# Substitutions in a nanobody against a carrier domain-containing protein

The target was a carrier domain-containing protein from the Rhizobium/Agrobacterium group.

Target sequence: MEIGLIKDALTQGINDNFGILIADDNAGIPFRQISELNFDSLRALEFVEMVEILFDFRIDLYSDDVQTNFRDLNTLALLCKRKLDDAAVFTRA

Starting nanobody, numbered sequentially along the chain: QLQLVESGGGLVQAGGSMRLSCAASRNILIDVVGWHRQAPGKQRELVAKIYYELTLYADSVKGRFTISRDNTKNTVYLQMNSLKVEDTAVYYCAALDAALRKEYWGQGTQVTVSS

All structures and binding effects here were computed, not measured, and may be mistaken.

1. The first substitution was I30→H in the nanobody's CDR1, where isoleucine rested against D16 on a target helix. The result was a predicted gain over the starting design, and this variant became the baseline. Histidine kept the contact and added a hydrogen bond to D16, probably suiting the carboxylate better than a hydrocarbon did. Elsewhere, binder Y52 gained a hydrogen bond to target Q12, while binder V32 lost touch with target I53.

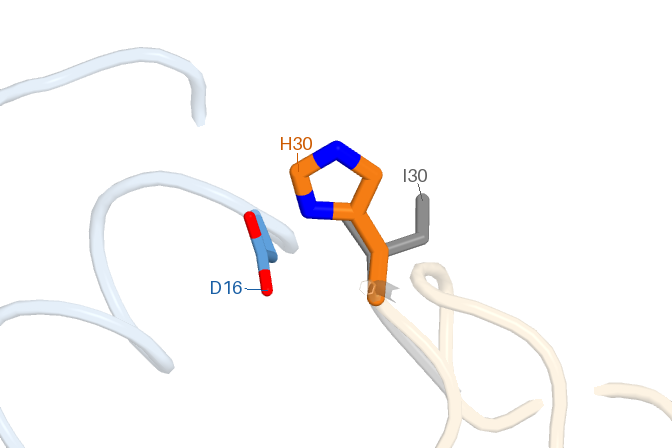
I30→H beside target D16, with the old side chain in gray, the new one in orange and the target in blue. The close-ups each come from a single predicted structure, whose polar contacts are dashed; the description keeps to bonds found in a majority of the models.

2. K49→H replaced a CDR2 lysine that formed a salt bridge with target D56 and a hydrogen bond to the backbone of target I53. It produced a large predicted loss. The nanobody adopted a different pose, with H49 against target S41 and L42 and hydrogen-bonded to S41. Shorter and mostly uncharged, histidine probably could not maintain lysine's two links.

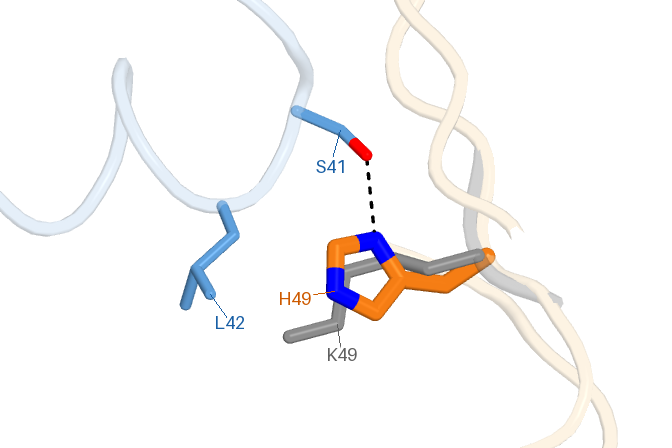
K49→H with target S41 and L42, the baseline overlaid on the variant's pose.

3. In CDR3, L96→F put an aromatic ring in place of a leucine that leaned on target I53. A large predicted loss followed. The nanobody docked differently, and F96 met A93 at the target's C-terminus. The phenyl ring may have been too bulky for the space beside I53.

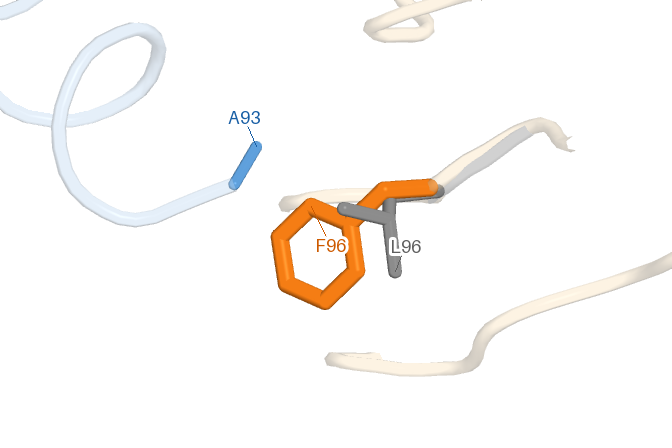
L96→F with target A93, the baseline overlaid on the variant's pose.

4. Y52→L exchanged a CDR2 tyrosine that lay against target Q12 and D16 and hydrogen-bonded to both. The predicted loss was large. Leucine reached only Q12, and its neighbors were affected too: binder H30 left D16 for Q12, and binder Y51 lost its bond to the Q12 backbone while picking up target A9. The flat ring had probably helped to position this whole cluster.

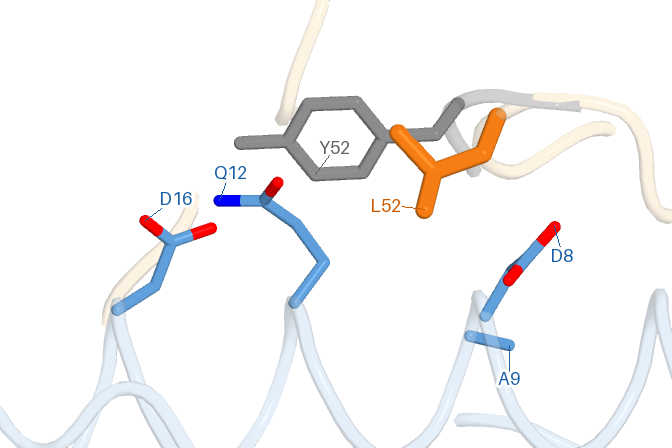
Y52→L with target D8, A9, Q12 and D16.

5. At the same position, Y52→H offered a smaller, more polar ring in place of the tyrosine bonded to target Q12 and D16. This brought a large predicted loss as well. H52 ended up against target D86 in a different pose, suggesting that aromatic character alone was not enough to hold the original arrangement.

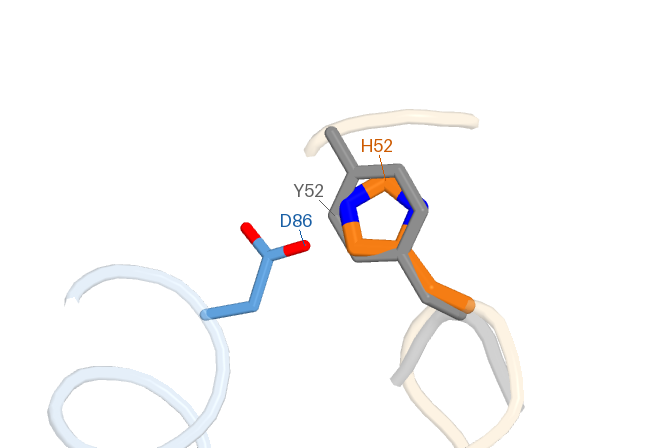
Y52→H with target D86, the baseline overlaid on the variant's pose.

6. A98→G removed the methyl group of a CDR3 alanine whose backbone hydrogen-bonded to target N17. Predicted binding was essentially unchanged, and the baseline kept alanine. Glycine only grazed target D16 and N17, so neither the methyl group nor that hydrogen bond seemed to have contributed much.

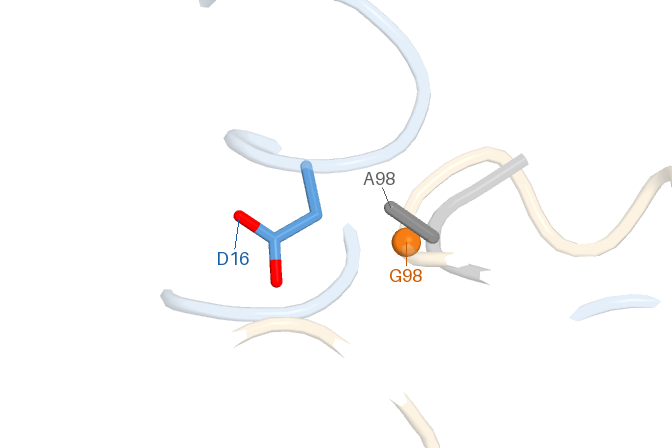
A98→G beside target D16.

7. Y51→K replaced a well-connected CDR2 tyrosine. It sat against target Q12, G13 and L54, and hydrogen-bonded to D16 and to the backbone of Q12 and G13. The variant showed a large predicted loss, and no reliable pose emerged. Lysine could in principle pair with D16, but its flexible chain was probably a poor replacement for a ring lying on the helix.

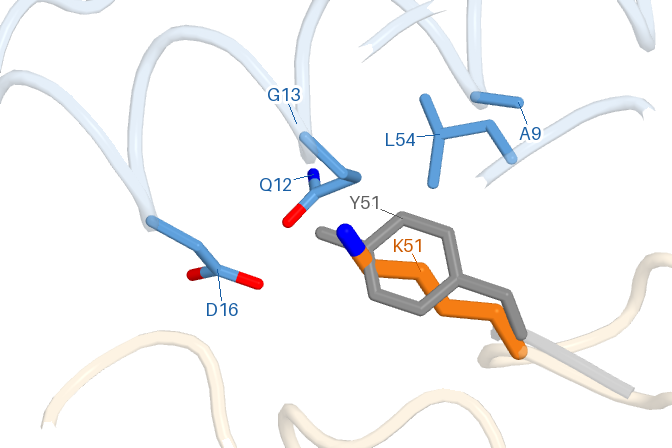
Y51→K overlaid on the baseline's pose, with target A9, Q12, G13, D16 and L54.

8. A98→L enlarged the CDR3 alanine that met target N17 through its backbone. This gave a predicted gain, and L98 joined H30 in the baseline. Leucine made contact with target N17 and I53, while binder R101 gained a hydrogen bond to N17 and settled against target E49 and I53. The longer side chain probably covered surface that alanine and glycine could not reach.

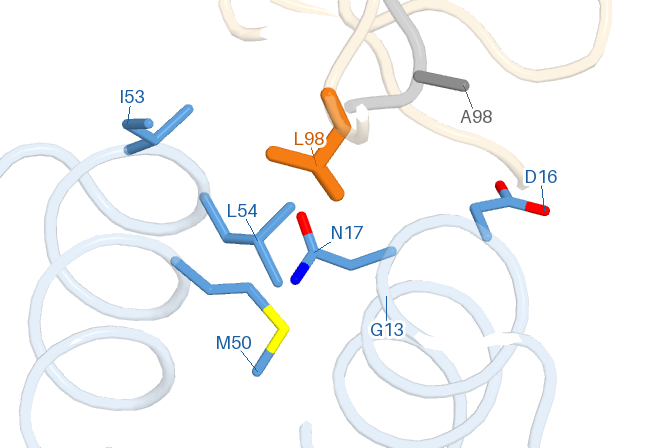
A98→L among target G13, D16, N17, M50, I53 and L54.

9. E53→G removed the side chain of a CDR2 glutamate that only brushed target L5. Against the new baseline, the predicted loss was large, and the nanobody could not be placed with confidence. So faint a contact did not explain the result. One possibility is that glycine loosened the turn carrying binder Y51, Y52 and L54.

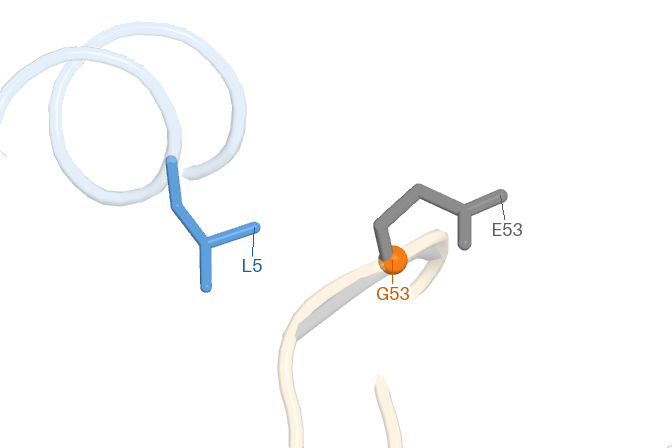
E53→G overlaid on the baseline's pose, with target L5.

10. L56→M swapped a CDR2 leucine that rested on target F55 for an unbranched side chain of similar size. A large predicted loss resulted, with no dependable pose from which to read new contacts. Both residues are hydrophobic, so leucine's compact, branched shape may have been what suited the F55 ring.

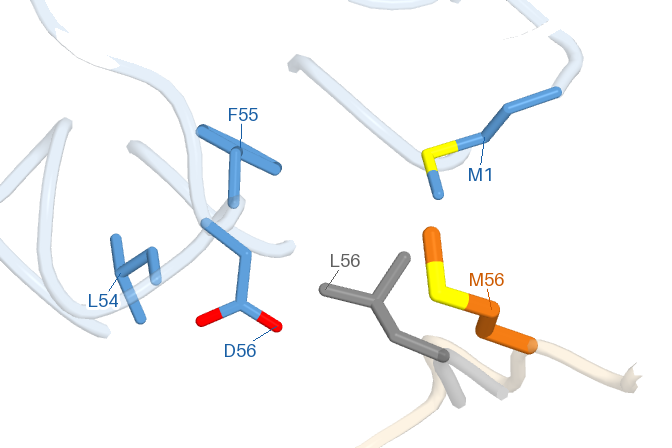
L56→M with target M1, L54, F55 and D56.

11. E53→R reversed the charge of the binder glutamate at the edge of target L5. It led to a large predicted loss and left the pose uncertain. Although the target was rich in acidic residues, a positive charge here brought no apparent benefit. Arginine may instead have disturbed the CDR2 turn.

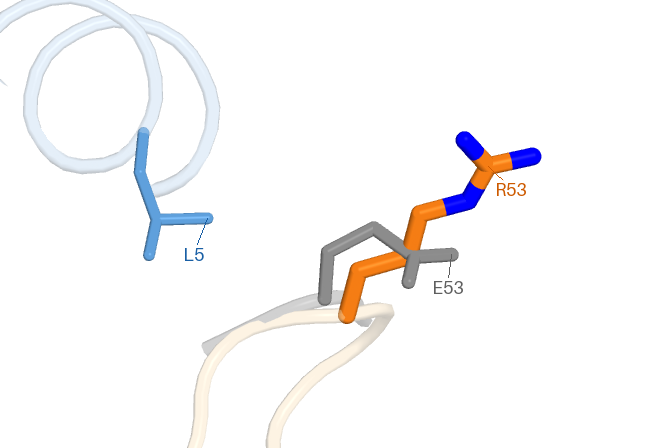
E53→R overlaid on the baseline's pose, with target L5.

12. E53→K put a slimmer positive side chain at the same position, where glutamate skimmed target L5. Again the predicted loss was large and no convincing pose was found. Since glycine, arginine and lysine fared alike, removing glutamate was the likeliest common cause, although its contacts with the target did not show why.

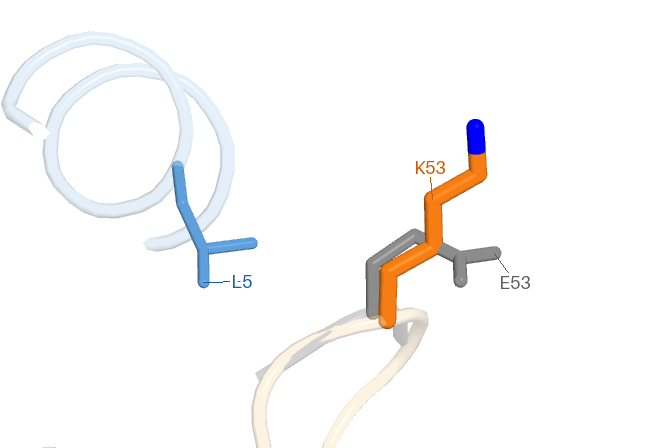
E53→K overlaid on the baseline's pose, with target L5.

13. L54→F enlarged the binder's CDR2 leucine that nestled among target M1, A9, L54 and F55. The outcome was a large predicted loss, without a trustworthy pose. Phenylalanine matched the nonpolar chemistry of this patch, so the likelier problem was a ring too wide and rigid to fit.

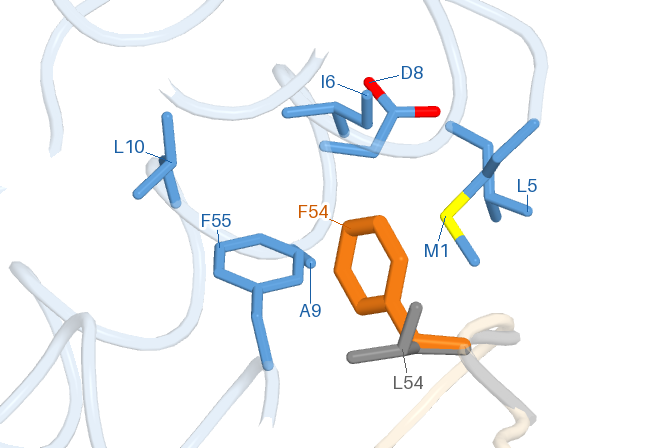
Binder L54→F overlaid on the baseline's pose, with target residues including M1, L5, A9 and F55.

14. Y51→W introduced a double ring where tyrosine touched target Q12, G13 and L54 and hydrogen-bonded to D16 and the helix backbone. This too caused a large predicted loss, leaving the nanobody's placement unresolved. Tryptophan probably crowded the close approach to G13, and it had no hydroxyl to reproduce tyrosine's bonds.

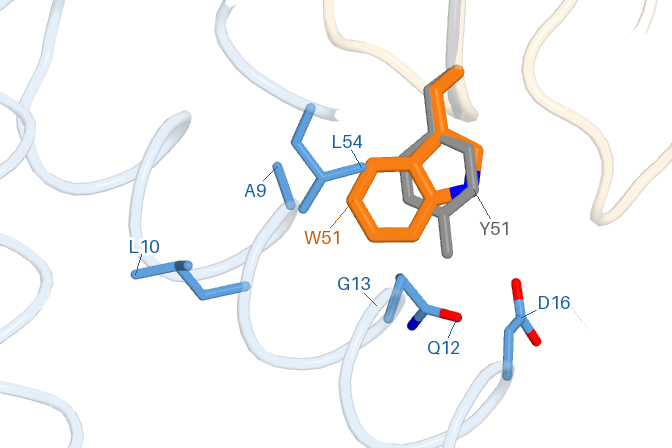
Y51→W overlaid on the baseline's pose, with target A9, L10, Q12, G13, D16 and L54.

15. Y51→I put a shorter, branched hydrocarbon in place of the tyrosine spanning target Q12, G13, D16 and L54. The variant suffered a large predicted loss. The pose shifted, with I51 touching target L54 and F55 but making none of tyrosine's hydrogen bonds. Binder K49 and Y52 picked up some packing, yet Y52 lost its bond to Q12, and binder L54 and L98 parted from target A9 and N17, respectively. Hydrophobic contact alone seemed unable to keep the interface aligned.

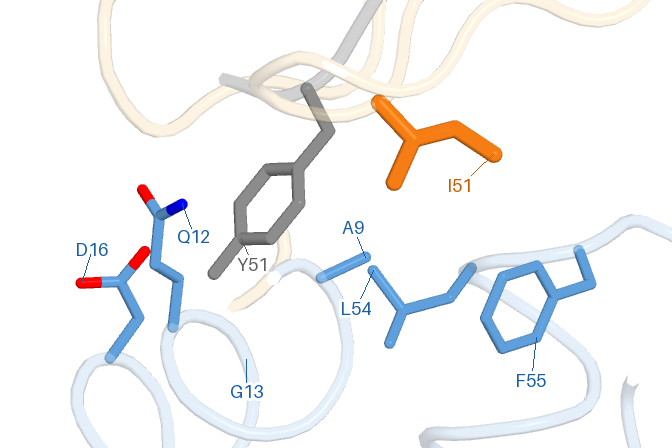
Y51→I with target A9, Q12, G13, D16, L54 and F55.

16. L96→H placed a small polar ring where the CDR3 leucine touched target I53. It yielded a predicted gain and was carried into the baseline with H30 and L98. Histidine still lay against I53, and binder V32 regained its contact there. Binder L98 and R101 drew away from I53, and R101 moved its packing from target E49 to E46. Histidine may have fitted where the larger phenylalanine had not, but this mixed exchange of contacts did not clearly explain the gain.

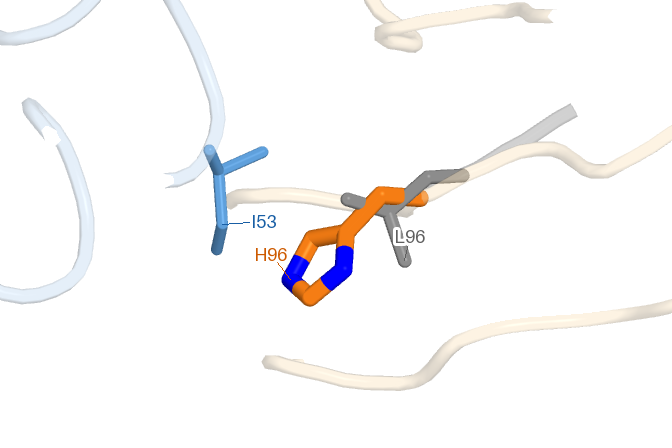
L96→H beside target I53.

17. Y52→F removed only the hydroxyl from the tyrosine that touched and hydrogen-bonded to target Q12 and D16. The prediction stayed about level, and tyrosine remained in the baseline. Phenylalanine kept just the packing against Q12, while D59 in the binder's framework gained a hydrogen bond to target T91. Set beside the leucine and histidine variants, this suggested that the six-membered ring mattered more than the hydroxyl's bonds.

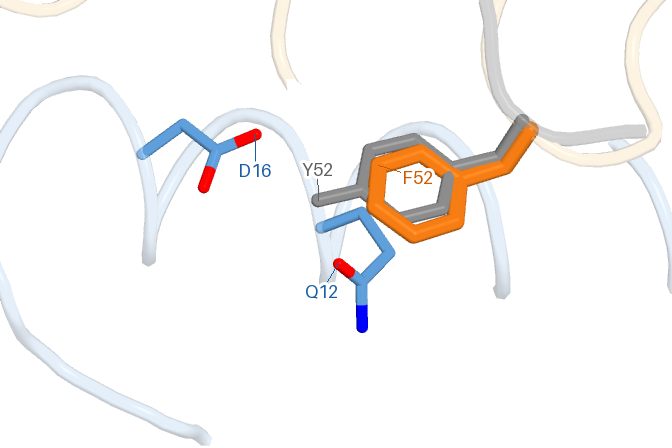
Y52→F with target Q12 and D16.

18. L54→M gave the binder a more flexible side chain where leucine contacted target M1, A9 and F55. There was no appreciable predicted gain or loss, so the baseline stood. Methionine touched the same residues. Binder Y51 and L56 added contacts with target A9 and M1, respectively, and binder D59 hydrogen-bonded to target T91. Unlike phenylalanine, methionine could presumably bend to fit the patch.

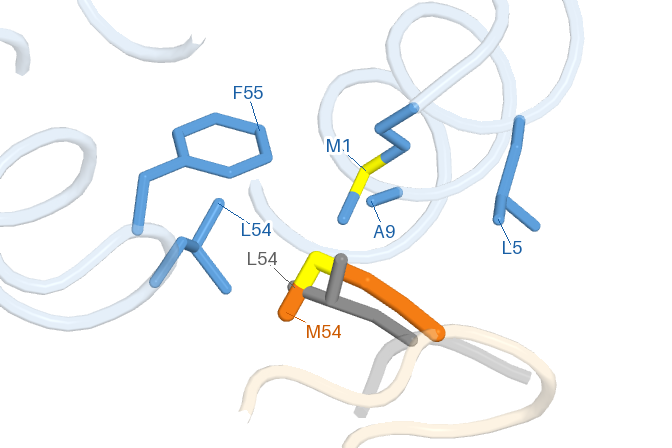
Binder L54→M with target M1, L5, A9, L54 and F55.

19. T55→R put a long, charged side chain in place of a CDR2 threonine that scarcely reached target M1. The predicted effect was neutral, and the substitution was not kept. Arginine made only the same glancing contact, probably because this position faced largely away from the target.

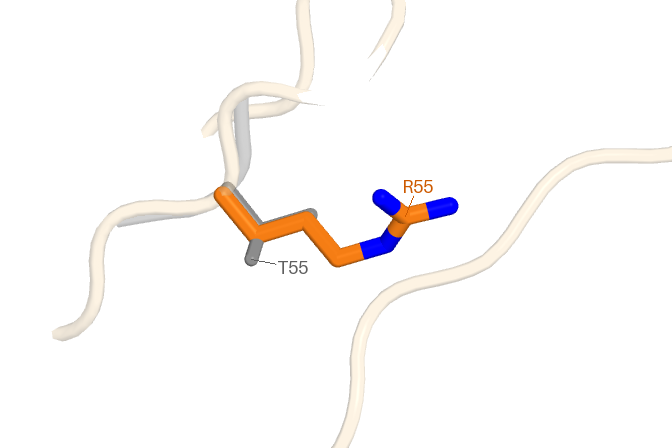
T55→R, with no target residue near enough to be drawn.

The best design was variant 16, which combined I30→H, A98→L and L96→H. It showed a large predicted gain over the starting nanobody, and its interface was modelled with confidence.

Final sequence: QLQLVESGGGLVQAGGSMRLSCAASRNILHDVVGWHRQAPGKQRELVAKIYYELTLYADSVKGRFTISRDNTKNTVYLQMNSLKVEDTAVYYCAAHDLALRKEYWGQGTQVTVSS

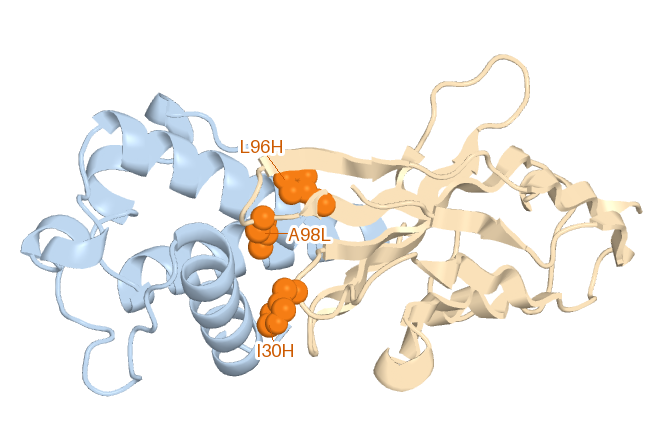
The whole final complex, with the target in pale blue, the nanobody in pale orange and the side chains that differ from the start as orange spheres.

For this target, the predictions favored a binder anchored by CDR2. Binder position 51 called for tyrosine, with its ring against target Q12 and G13 and hydrogen bonds to the helix backbone and D16. Position 52 called for a six-membered aromatic ring, either tyrosine or phenylalanine. The nonpolar patch around target M1, A9 and F55 suited leucine or methionine at binder position 54 and leucine at 56. Lysine at 49 supplied the reach and charge to link target D56 with the I53 backbone. Glutamate was preferred at binder position 53, for reasons the contacts left unclear.

The predicted gains came from the loops around that core. They favored a hydrogen-bonding histidine at binder position 30 facing target D16, a compact histidine ring at 96 against target I53, and a leucine at 98 long enough to lie on target D16 and N17. Binder R101 also paired with target E49 in the final model, although no variant tested it.

The predictions argued against phenylalanine at binder positions 54 and 96, histidine at 49, leucine or histidine at 52, methionine at 56, and every replacement tried for Y51 or E53. They also gave no support for adding positive charge simply because the target was acidic: it made no difference at position 55 and came with large predicted losses at 51 and 53.